Substitutions in an antibody Fv directed at glycogen branching enzyme

The modelled binding site on the 1,4-alpha-glucan (glycogen) branching enzyme of Enterobacteriaceae spans several strands and neighbouring loops, a surface rich in lysine and arginine. All structures and changes in binding described here are computed, and none is measured.

Target: MSNRIDKDVINALIAGHFADPFSVLGMHYTDAGLEVRALLPDATDVWVIEPKTGRKVGKLECLDSRGFFSGVLPRRKNPFRYQLAVTWHGQQNLN

Starting Fv: VH: QVHLVQSGAEVKKPGASVKVSCKASGYISTGYEIHWVRQAPGQRLEWMGWIDMDTGVTRYSQKFQDRVTITRDTSASTAYMELSSLRSEDTAVYYCALLFMDDDGGITIIWGQGTMVTVSS VL: DIVMTQSPDSLAVSLGERATINCKSSQNLSDPDLDDIPFAWYQQKPGQPPKLLFYWVSDRASGVPDRFSGSGSGTDFTLTISSLQAEDVAVYYCHQDLGAPGTFGGGTKVEIK

Co-folded model of the target and the binder:
């Protein structure tokens, strides 16, 4: 996990000092598979949703308590349009 | 261990409605769905619809969409299925099933015990 | 609706012998947006709810014995019990979840010969 995203990149993203945030955020191919990354301050739970079916296809792990979330989507190899289901302090919203 | 407990058997007349409850107990899971599936005597299983217990998103079988309503009470970990305008061919066992995807993307399904609904004049 | 056709309707097999159940879908269950084929096998004993055996064709559900195997692709799918045991007497259903609605096969009753 730590070797996938440089800690200095995470720090710069959180501080607003990273020049190209979408090179990290969003959906990306990685050696571990198809990965989704999001910066969602104050979120507690984040799920990736396939809009076509409304079903959850993967959970993002909180890698930094300031709201950096990332997760590899199991059994997904092709990019697709997605939504995030986000819980904020025990509150859930579809985004 | 998650257990689903459904409400008891119902006897209804044609034209009435029935509302079946499905309570999840023993384990509070985030990110699960409740599906409703029925089985008439001697017949195949028939999917009716589902609800995401976190988001409240629902999806219905086209066959039932005019007559079925699925709702939830998140504080009680309970889903409800209401079928209106009952006919004799709606006589069936109604199952709820809890479905979730684990961290590896595998699928787990837990079934309720079933609720017999009998529709007769 | 996608029609799921099982064969045979019933099957009598001696204890310890192989049981083979086939399921054919009315259309290809592959979806270019999905990595896995949304096809499952269920076991149902009288008076009980169904029990999931396999999902995504060949992925084994927890607690399912090694003598069960699932295979297939496209429109043709197979459930195999390599050495039938007494506790395997049940009705077996295939299921697809590609279309809306997901649909089940008509069932195959497996009995001891």
């Amino acid at each position: 996990m730590s070797n996938r995203i440089d800690k200095d990149v995470i720090n710069a993203l959180i501080a607003g000092h990273f020049a190209d945030p979408f090179s990290v955020l969003g959906m990306h191919y990685t050696d571990a598979g198809l990965e989704v990354r999001a910066l969602l301050p104050d979120a507690t739970d984040v799920w990736v949703i396939e809009p076509k079916t409304g079903r959850k296809v993967g959970k993002l792990e909180c890698l930094d308590s300031r709201g950096f979330f990332s997760g590899v989507l199991p059994r997904r190899k092709n990019p697709f349009r997605y939504q995030l289901a986000v819980t904020w302090h025990g509150q859930q919203n579809l985004n | 261990q998650v257990h689903l407990v459904q409400s008891g058997a119902e006897v209804k007349k044609p034209g009435a409605s029935v509302k079946v409850s499905c309570k999840a107990s023993g384990y509070i899971s985030t990110g699960y769905e409740i599906h409703w599936v029925r089985q008439a005597p001697g017949q195949r299983l028939e999917w009716m619809g589902w609800i995401d217990m976190d988001t409240g998103v629902t999806r219905y079988s086209q066959k039932f969409q005019d007559r079925v309503t699925i709702t939830r009470d998140t504080s009680a970990s309970t889903a409800y299925m209401e079928l209106s305008s009952l006919r004799s061919e709606d006589t069936a066992v109604y199952y709820c099933a809890l479905l979730f995807m684990d961290d590896d993307g595998g699928i787990t399904i837990i079934w309720g015990q079933g609720t017999m609904v009998t529709v007769s004049s | 609706d996608i029609v799921m056709t099982q064969s045979p309707d019933s099957l009598a097999v001696s204890l310890g012998e192989r049981a083979t159940i086939n399921c054919k879908s009315s259309q290809n269950l592959s979806d270019p947006d999905l990595d896995d084929i949304p096809f499952a096998w269920y076991q149902q004993k009288p008076g009980q709810p169904p029990k999931l055996l396999f999902y995504w064709v060949s992925d084994r559900a927890s607690g399912v014995p090694d003598r069960f195997s699932g295979s297939g692709s496209g429109t043709d799918f197979t459930l195999t019990i390599s050495s039938l045991q007494a506790e395997d007497v049940a009705v077996y259903y295939c299921h697809q979840d590609l279309g809306a609605p997901g649909t089940f096969g008509g069932g195959t009753k497996v009995e001891i010969k």

Heavy- and light-chain residues carry the prefixes H: and L:, while target residues have none. Numbering is sequential along each chain. The starting design has no reliable pose, and each variant is built on and compared with the best design so far.

With H:S29L/L:D35T, the modelled interaction gets stronger, and both substitutions are kept. In CDR-L1, L:T35 lies along target residues R75, R76 and K77 and hydrogen-bonds to the R75 backbone. H:L29, in CDR-H1, makes no consistent contact. The threonine is the more visible participant, but the two effects cannot be separated.

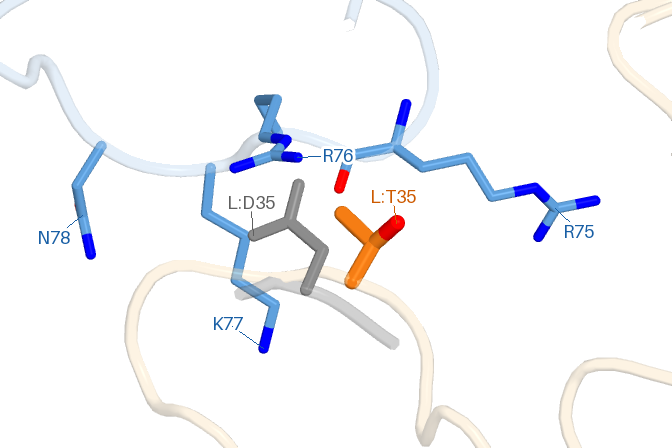
L:D35T beside R75, R76, K77 and N78, with the old side chain gray, the new one orange and target residues blue. Dashes in these pictures mark polar contacts in a single prediction; the text follows the consensus of the predictions, so the two can differ.

H:T55N, in CDR-H2, is predicted to bind worse and is dropped. The threonine only grazes A85, and the asparagine variant has no dependable pose. So slight a contact does not explain the loss.

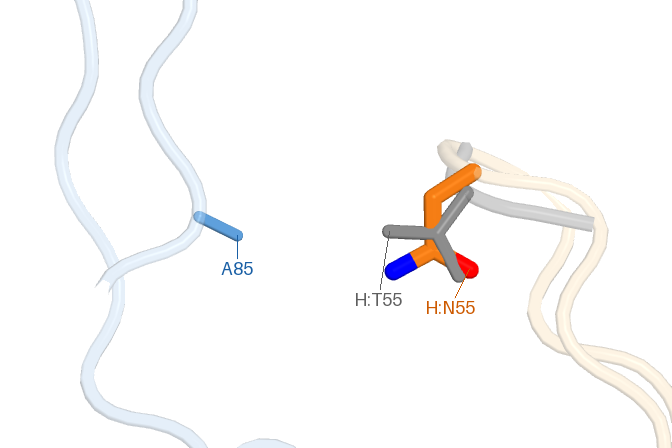
H:T55N near A85, with the variant laid onto the earlier design's pose.

H:L99Y, in CDR-H3, is predicted to be highly advantageous and is carried forward. Tyrosine, like leucine, only brushes R55, but nearby H:M101 now rests against P74. The larger ring may help position the loop, although direct contacts do little to explain a gain this large.

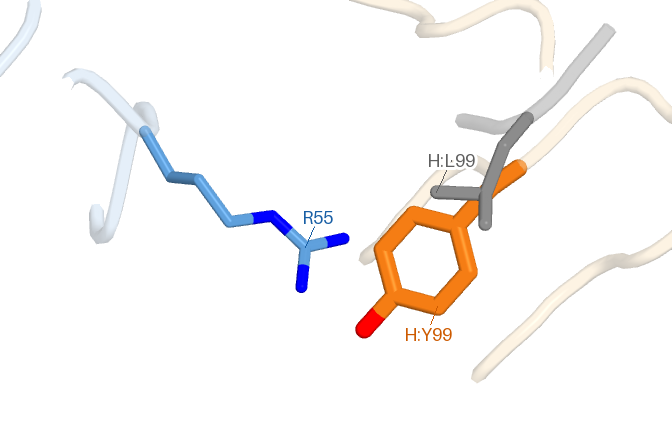
H:L99Y next to R55.

H:M101Q makes the modelled interaction much weaker and is discarded. Methionine lies against P74, whereas glutamine leaves the binder without a reliable pose. Since the two are similar in length, the loss probably comes from placing a polar amide on a nonpolar patch.

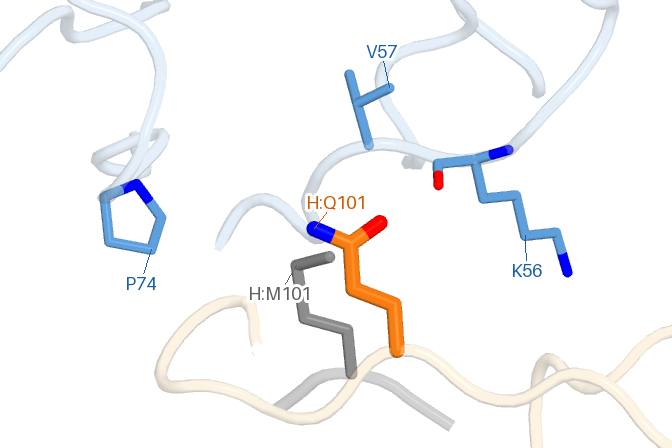
H:M101Q with K56, V57 and P74.

H:D103S/L:T35D is predicted to be tolerated, with no clear gain, and is not kept. Serine in CDR-H3 removes a negative charge close to E61 and lightly touches E61, V72 and P74. L:D35 preserves the backbone hydrogen bond with R75 and the packing against R75 and K77, but L:D36 stops packing against R75. Small effects may cancel.

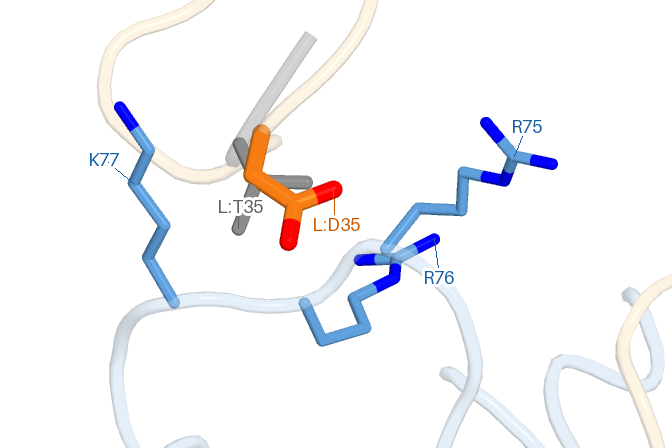
L:T35D alongside R75, R76 and K77.

The variant H:T30N/L:P32A/L:L34I is predicted to bind far worse and is set aside. H:N30 retains a faint contact with W47 but not K59, and L:I34 meets R76 as the leucine does. The backbone hydrogen bond from position L:32 to N78 disappears, as does that between L:D33 and K77. Proline may hold CDR-L1 in shape for these bonds, though no substitution is isolated here.

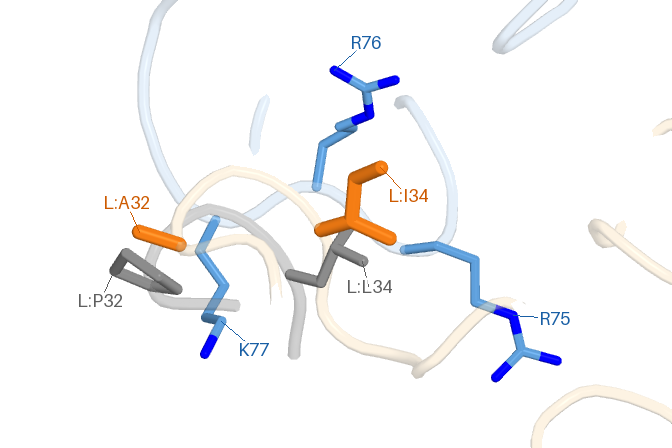
L:L34I and L:P32A near R75, R76 and K77.

For L:S30D/L:D36G, the modelled interaction again gets much weaker, and neither is retained. Position L:30 has no consistent contact either way, while glycine gives up the salt bridge and packing that L:D36 makes with R75. The pose shifts, adding hydrogen bonds from H:H35 to R55 and from the L:P32 backbone to R76, and a salt bridge between L:D31 and K52. These evidently fail to compensate, as H:W50 also loses R55, H:M101 loses P74 and L:P32 loses N78.

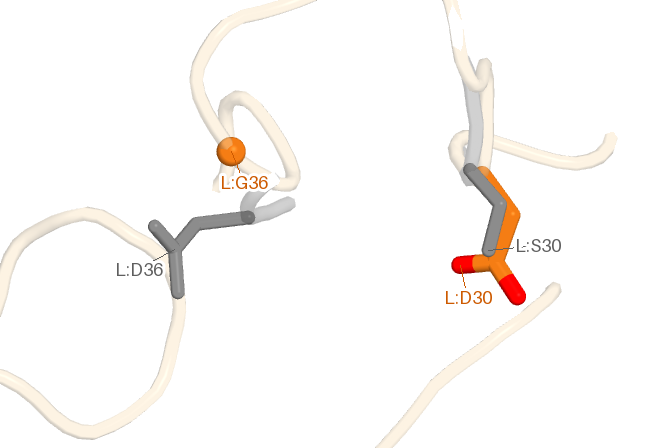
L:D36G and L:S30D, with the old binder laid onto the new pose and no target residue close enough to draw.

H:T55N, now in the presence of H:Y99, leaves predicted binding about the same and is not adopted. Both side chains just reach K56. The contrast with the earlier result suggests that this position's effect depends on its surroundings.

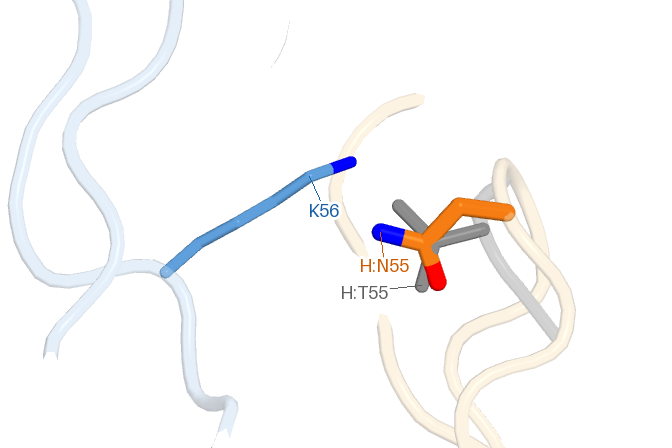
H:T55N beside K56.

The pair H:T55N/L:T35D is predicted to be damaging and is rejected. H:N55 makes no lasting contact. L:D35 lies along R75, R76 and K77, but hydrogen-bonds to the backbone of R76 and K77 instead of R75, and L:D33 loses its hydrogen bond to N78. Because H:T55N alone is neutral, the aspartate appears to disturb the alignment of CDR-L1 in this combination.

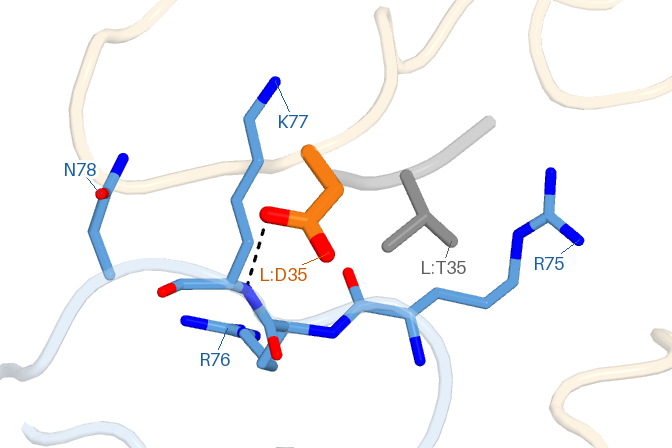
L:T35D with R75, R76, K77 and N78.

H:D103G/L:L34D/L:D36S is predicted to bind worse and goes no further. Glycine removes the like charge near E61 and barely reaches K59. Position L:34 moves from R76 to R75, and L:S36 touches R75 without the former salt bridge. The contacts of H:M101 with P74 and L:P32 with N78 are also lost, which may outweigh any relief of repulsion.

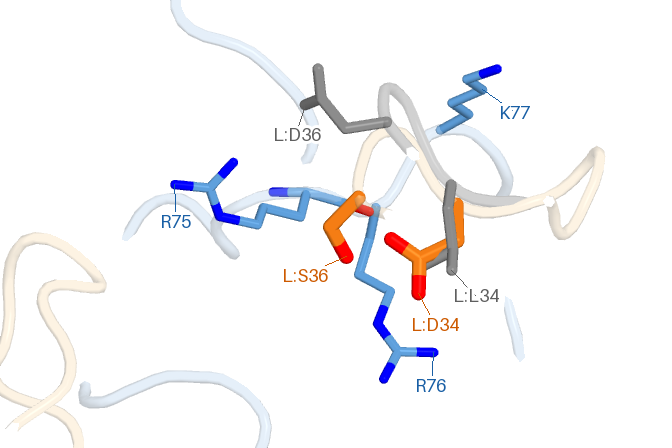
L:L34D and L:D36S near R75, R76 and K77.

H:M53R/H:T55N/L:T35D strengthens the modelled interaction, and all three substitutions enter the best design so far. H:N55 now sits against Q92, L:D35 keeps the backbone bond with R75 and adds packing against R76, and the H:D104 backbone hydrogen-bonds to R75. L:D33 loses its bond to N78, and L:D36 its packing against R75. Since the other two substitutions together are unfavorable, H:M53R makes the difference. Neither methionine nor arginine consistently touches the target, so the effect is presumably indirect, perhaps through the shape of CDR-H2.

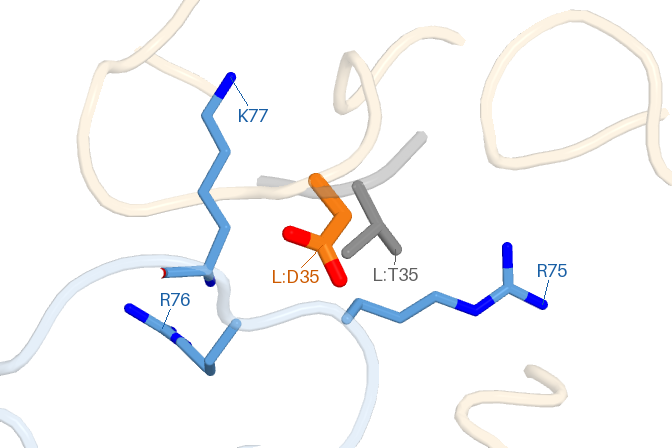
L:T35D against R75, R76 and K77.

L:S30D alone produces no appreciable change in predicted binding and is left out. Neither residue has a stable contact, and extra negative charge at this position seems to gain nothing from the basic surface.

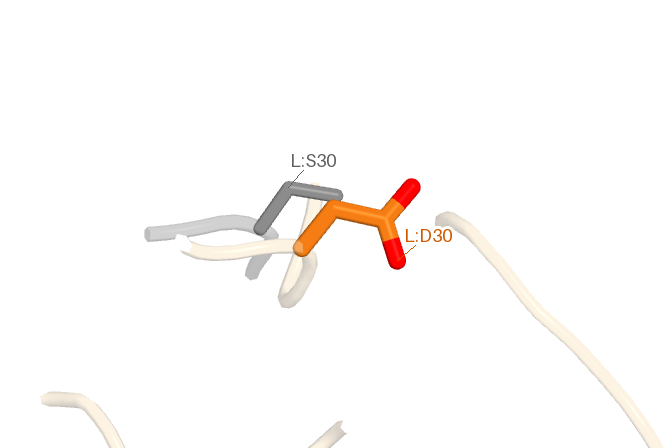
L:S30D, with no target residue close enough to draw.

H:R59S/H:M101V/L:D35T is predicted to be severely damaging and is abandoned. No reliable pose remains. H:R59, in CDR-H2, hydrogen-bonds to the backbone of P51, K52 and T53, and H:M101 covers V57 and P74; serine and valine are probably too short for these roles. Threonine at L:35 has supported the R75 backbone bond before, making the heavy-chain substitutions the likelier causes.

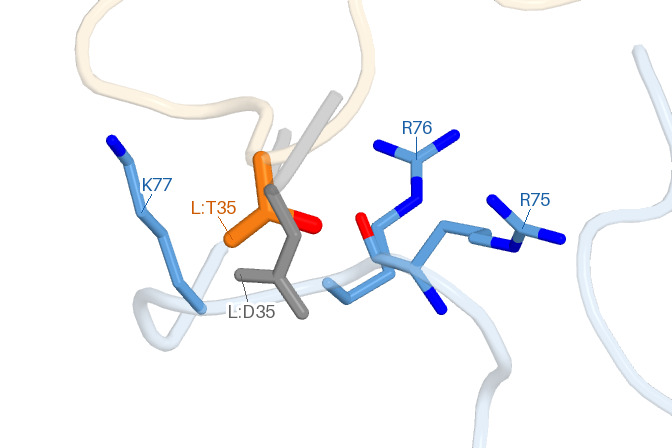
L:D35T near R75, R76 and K77, with the variant laid onto the earlier design's pose.

With L:D36G alone, the design is predicted to bind better, and the substitution is kept. Glycine forfeits the salt bridge and scarcely touches R75. However, L:D33 regains its hydrogen bond to N78 and L:D35 gains another backbone bond to R75, while the H:D104 bond to R75 and the L:D35 packing against R76 are lost. Glycine may let CDR-L1 settle against the target loop. Its earlier poor result came with L:S30D and a different background, so the benefit appears conditional.

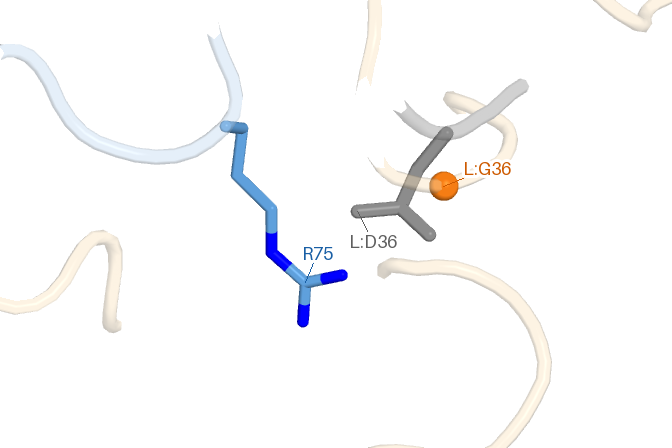
L:D36G next to R75.

Under H:G105W/L:D33F/L:D35Y, the modelled interaction becomes far weaker, and the variant is discarded. The glycine in CDR-H3 just touches P74, and the aspartates hydrogen-bond to R75, K77 and N78. With aromatic rings in their place, no dependable pose is found. Crowding and the loss of negative charge are both plausible causes, and no single substitution can be blamed.

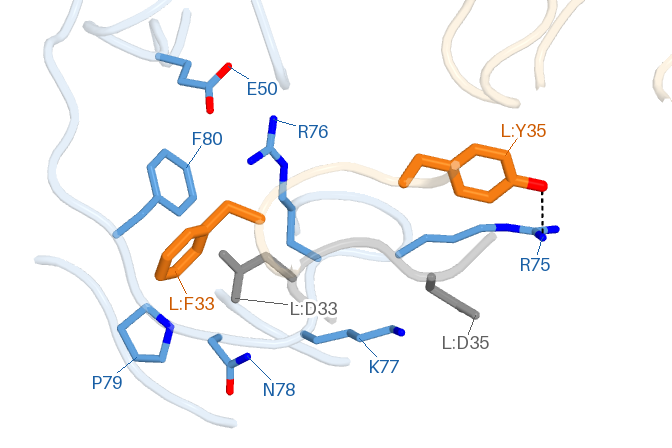
L:D33F and L:D35Y near R75, R76, K77 and N78.

The best design overall carries H:S29L/H:M53R/H:T55N/H:L99Y and L:D36G, with L:35 back at its original aspartate. It has a confidently modelled interface and is predicted to bind far better than the start.

Final Fv: VH: QVHLVQSGAEVKKPGASVKVSCKASGYILTGYEIHWVRQAPGQRLEWMGWIDRDNGVTRYSQKFQDRVTITRDTSASTAYMELSSLRSEDTAVYYCALYFMDDDGGITIIWGQGTMVTVSS VL: DIVMTQSPDSLAVSLGERATINCKSSQNLSDPDLDGIPFAWYQQKPGQPPKLLFYWVSDRASGVPDRFSGSGSGTDFTLTISSLQAEDVAVYYCHQDLGAPGTFGGGTKVEIK

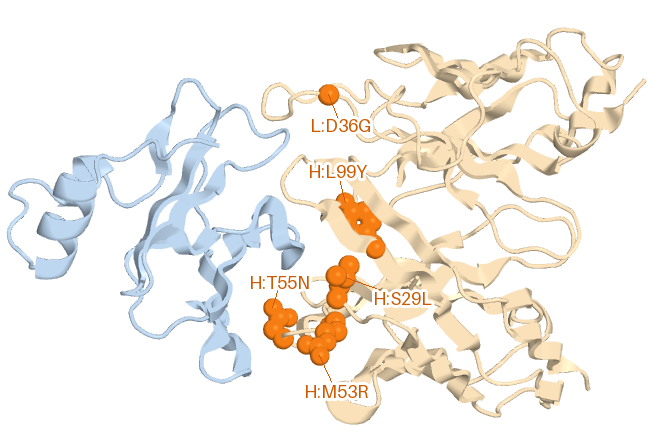
The final complex, with the target pale blue, the binder pale orange and side chains that differ from the start as orange spheres.

The predictions favor a binder that meets this basic surface with well-placed acidic residues: H:E33 and L:D97 at R55, H:D52 and H:D54 at K56, and L:D59 at R75. Aromatic side chains complement them, with H:W50 and H:Y99 against R55 and L:W56 against R75. The V57/P74 patch appears to need a long nonpolar residue such as H:M101. H:R59 reaches the T53 backbone and H:N55 hydrogen-bonds to Q92, the asparagine being favored only alongside H:R53.

Along the loop from R75 to N78, the models favor backbone pairing with CDR-L1, supported by L:P32, L:D33, L:L34, a small polar residue at L:35 and, in the final background, glycine at L:36. They argue against a polar residue at H:101 and, from combined substitutions only, against shortening H:R59 or H:M101, replacing L:P32 or crowding the loop with aromatic rings. Negative charge alone is no guide, since preserving the backbone fit can count for more than keeping a salt bridge.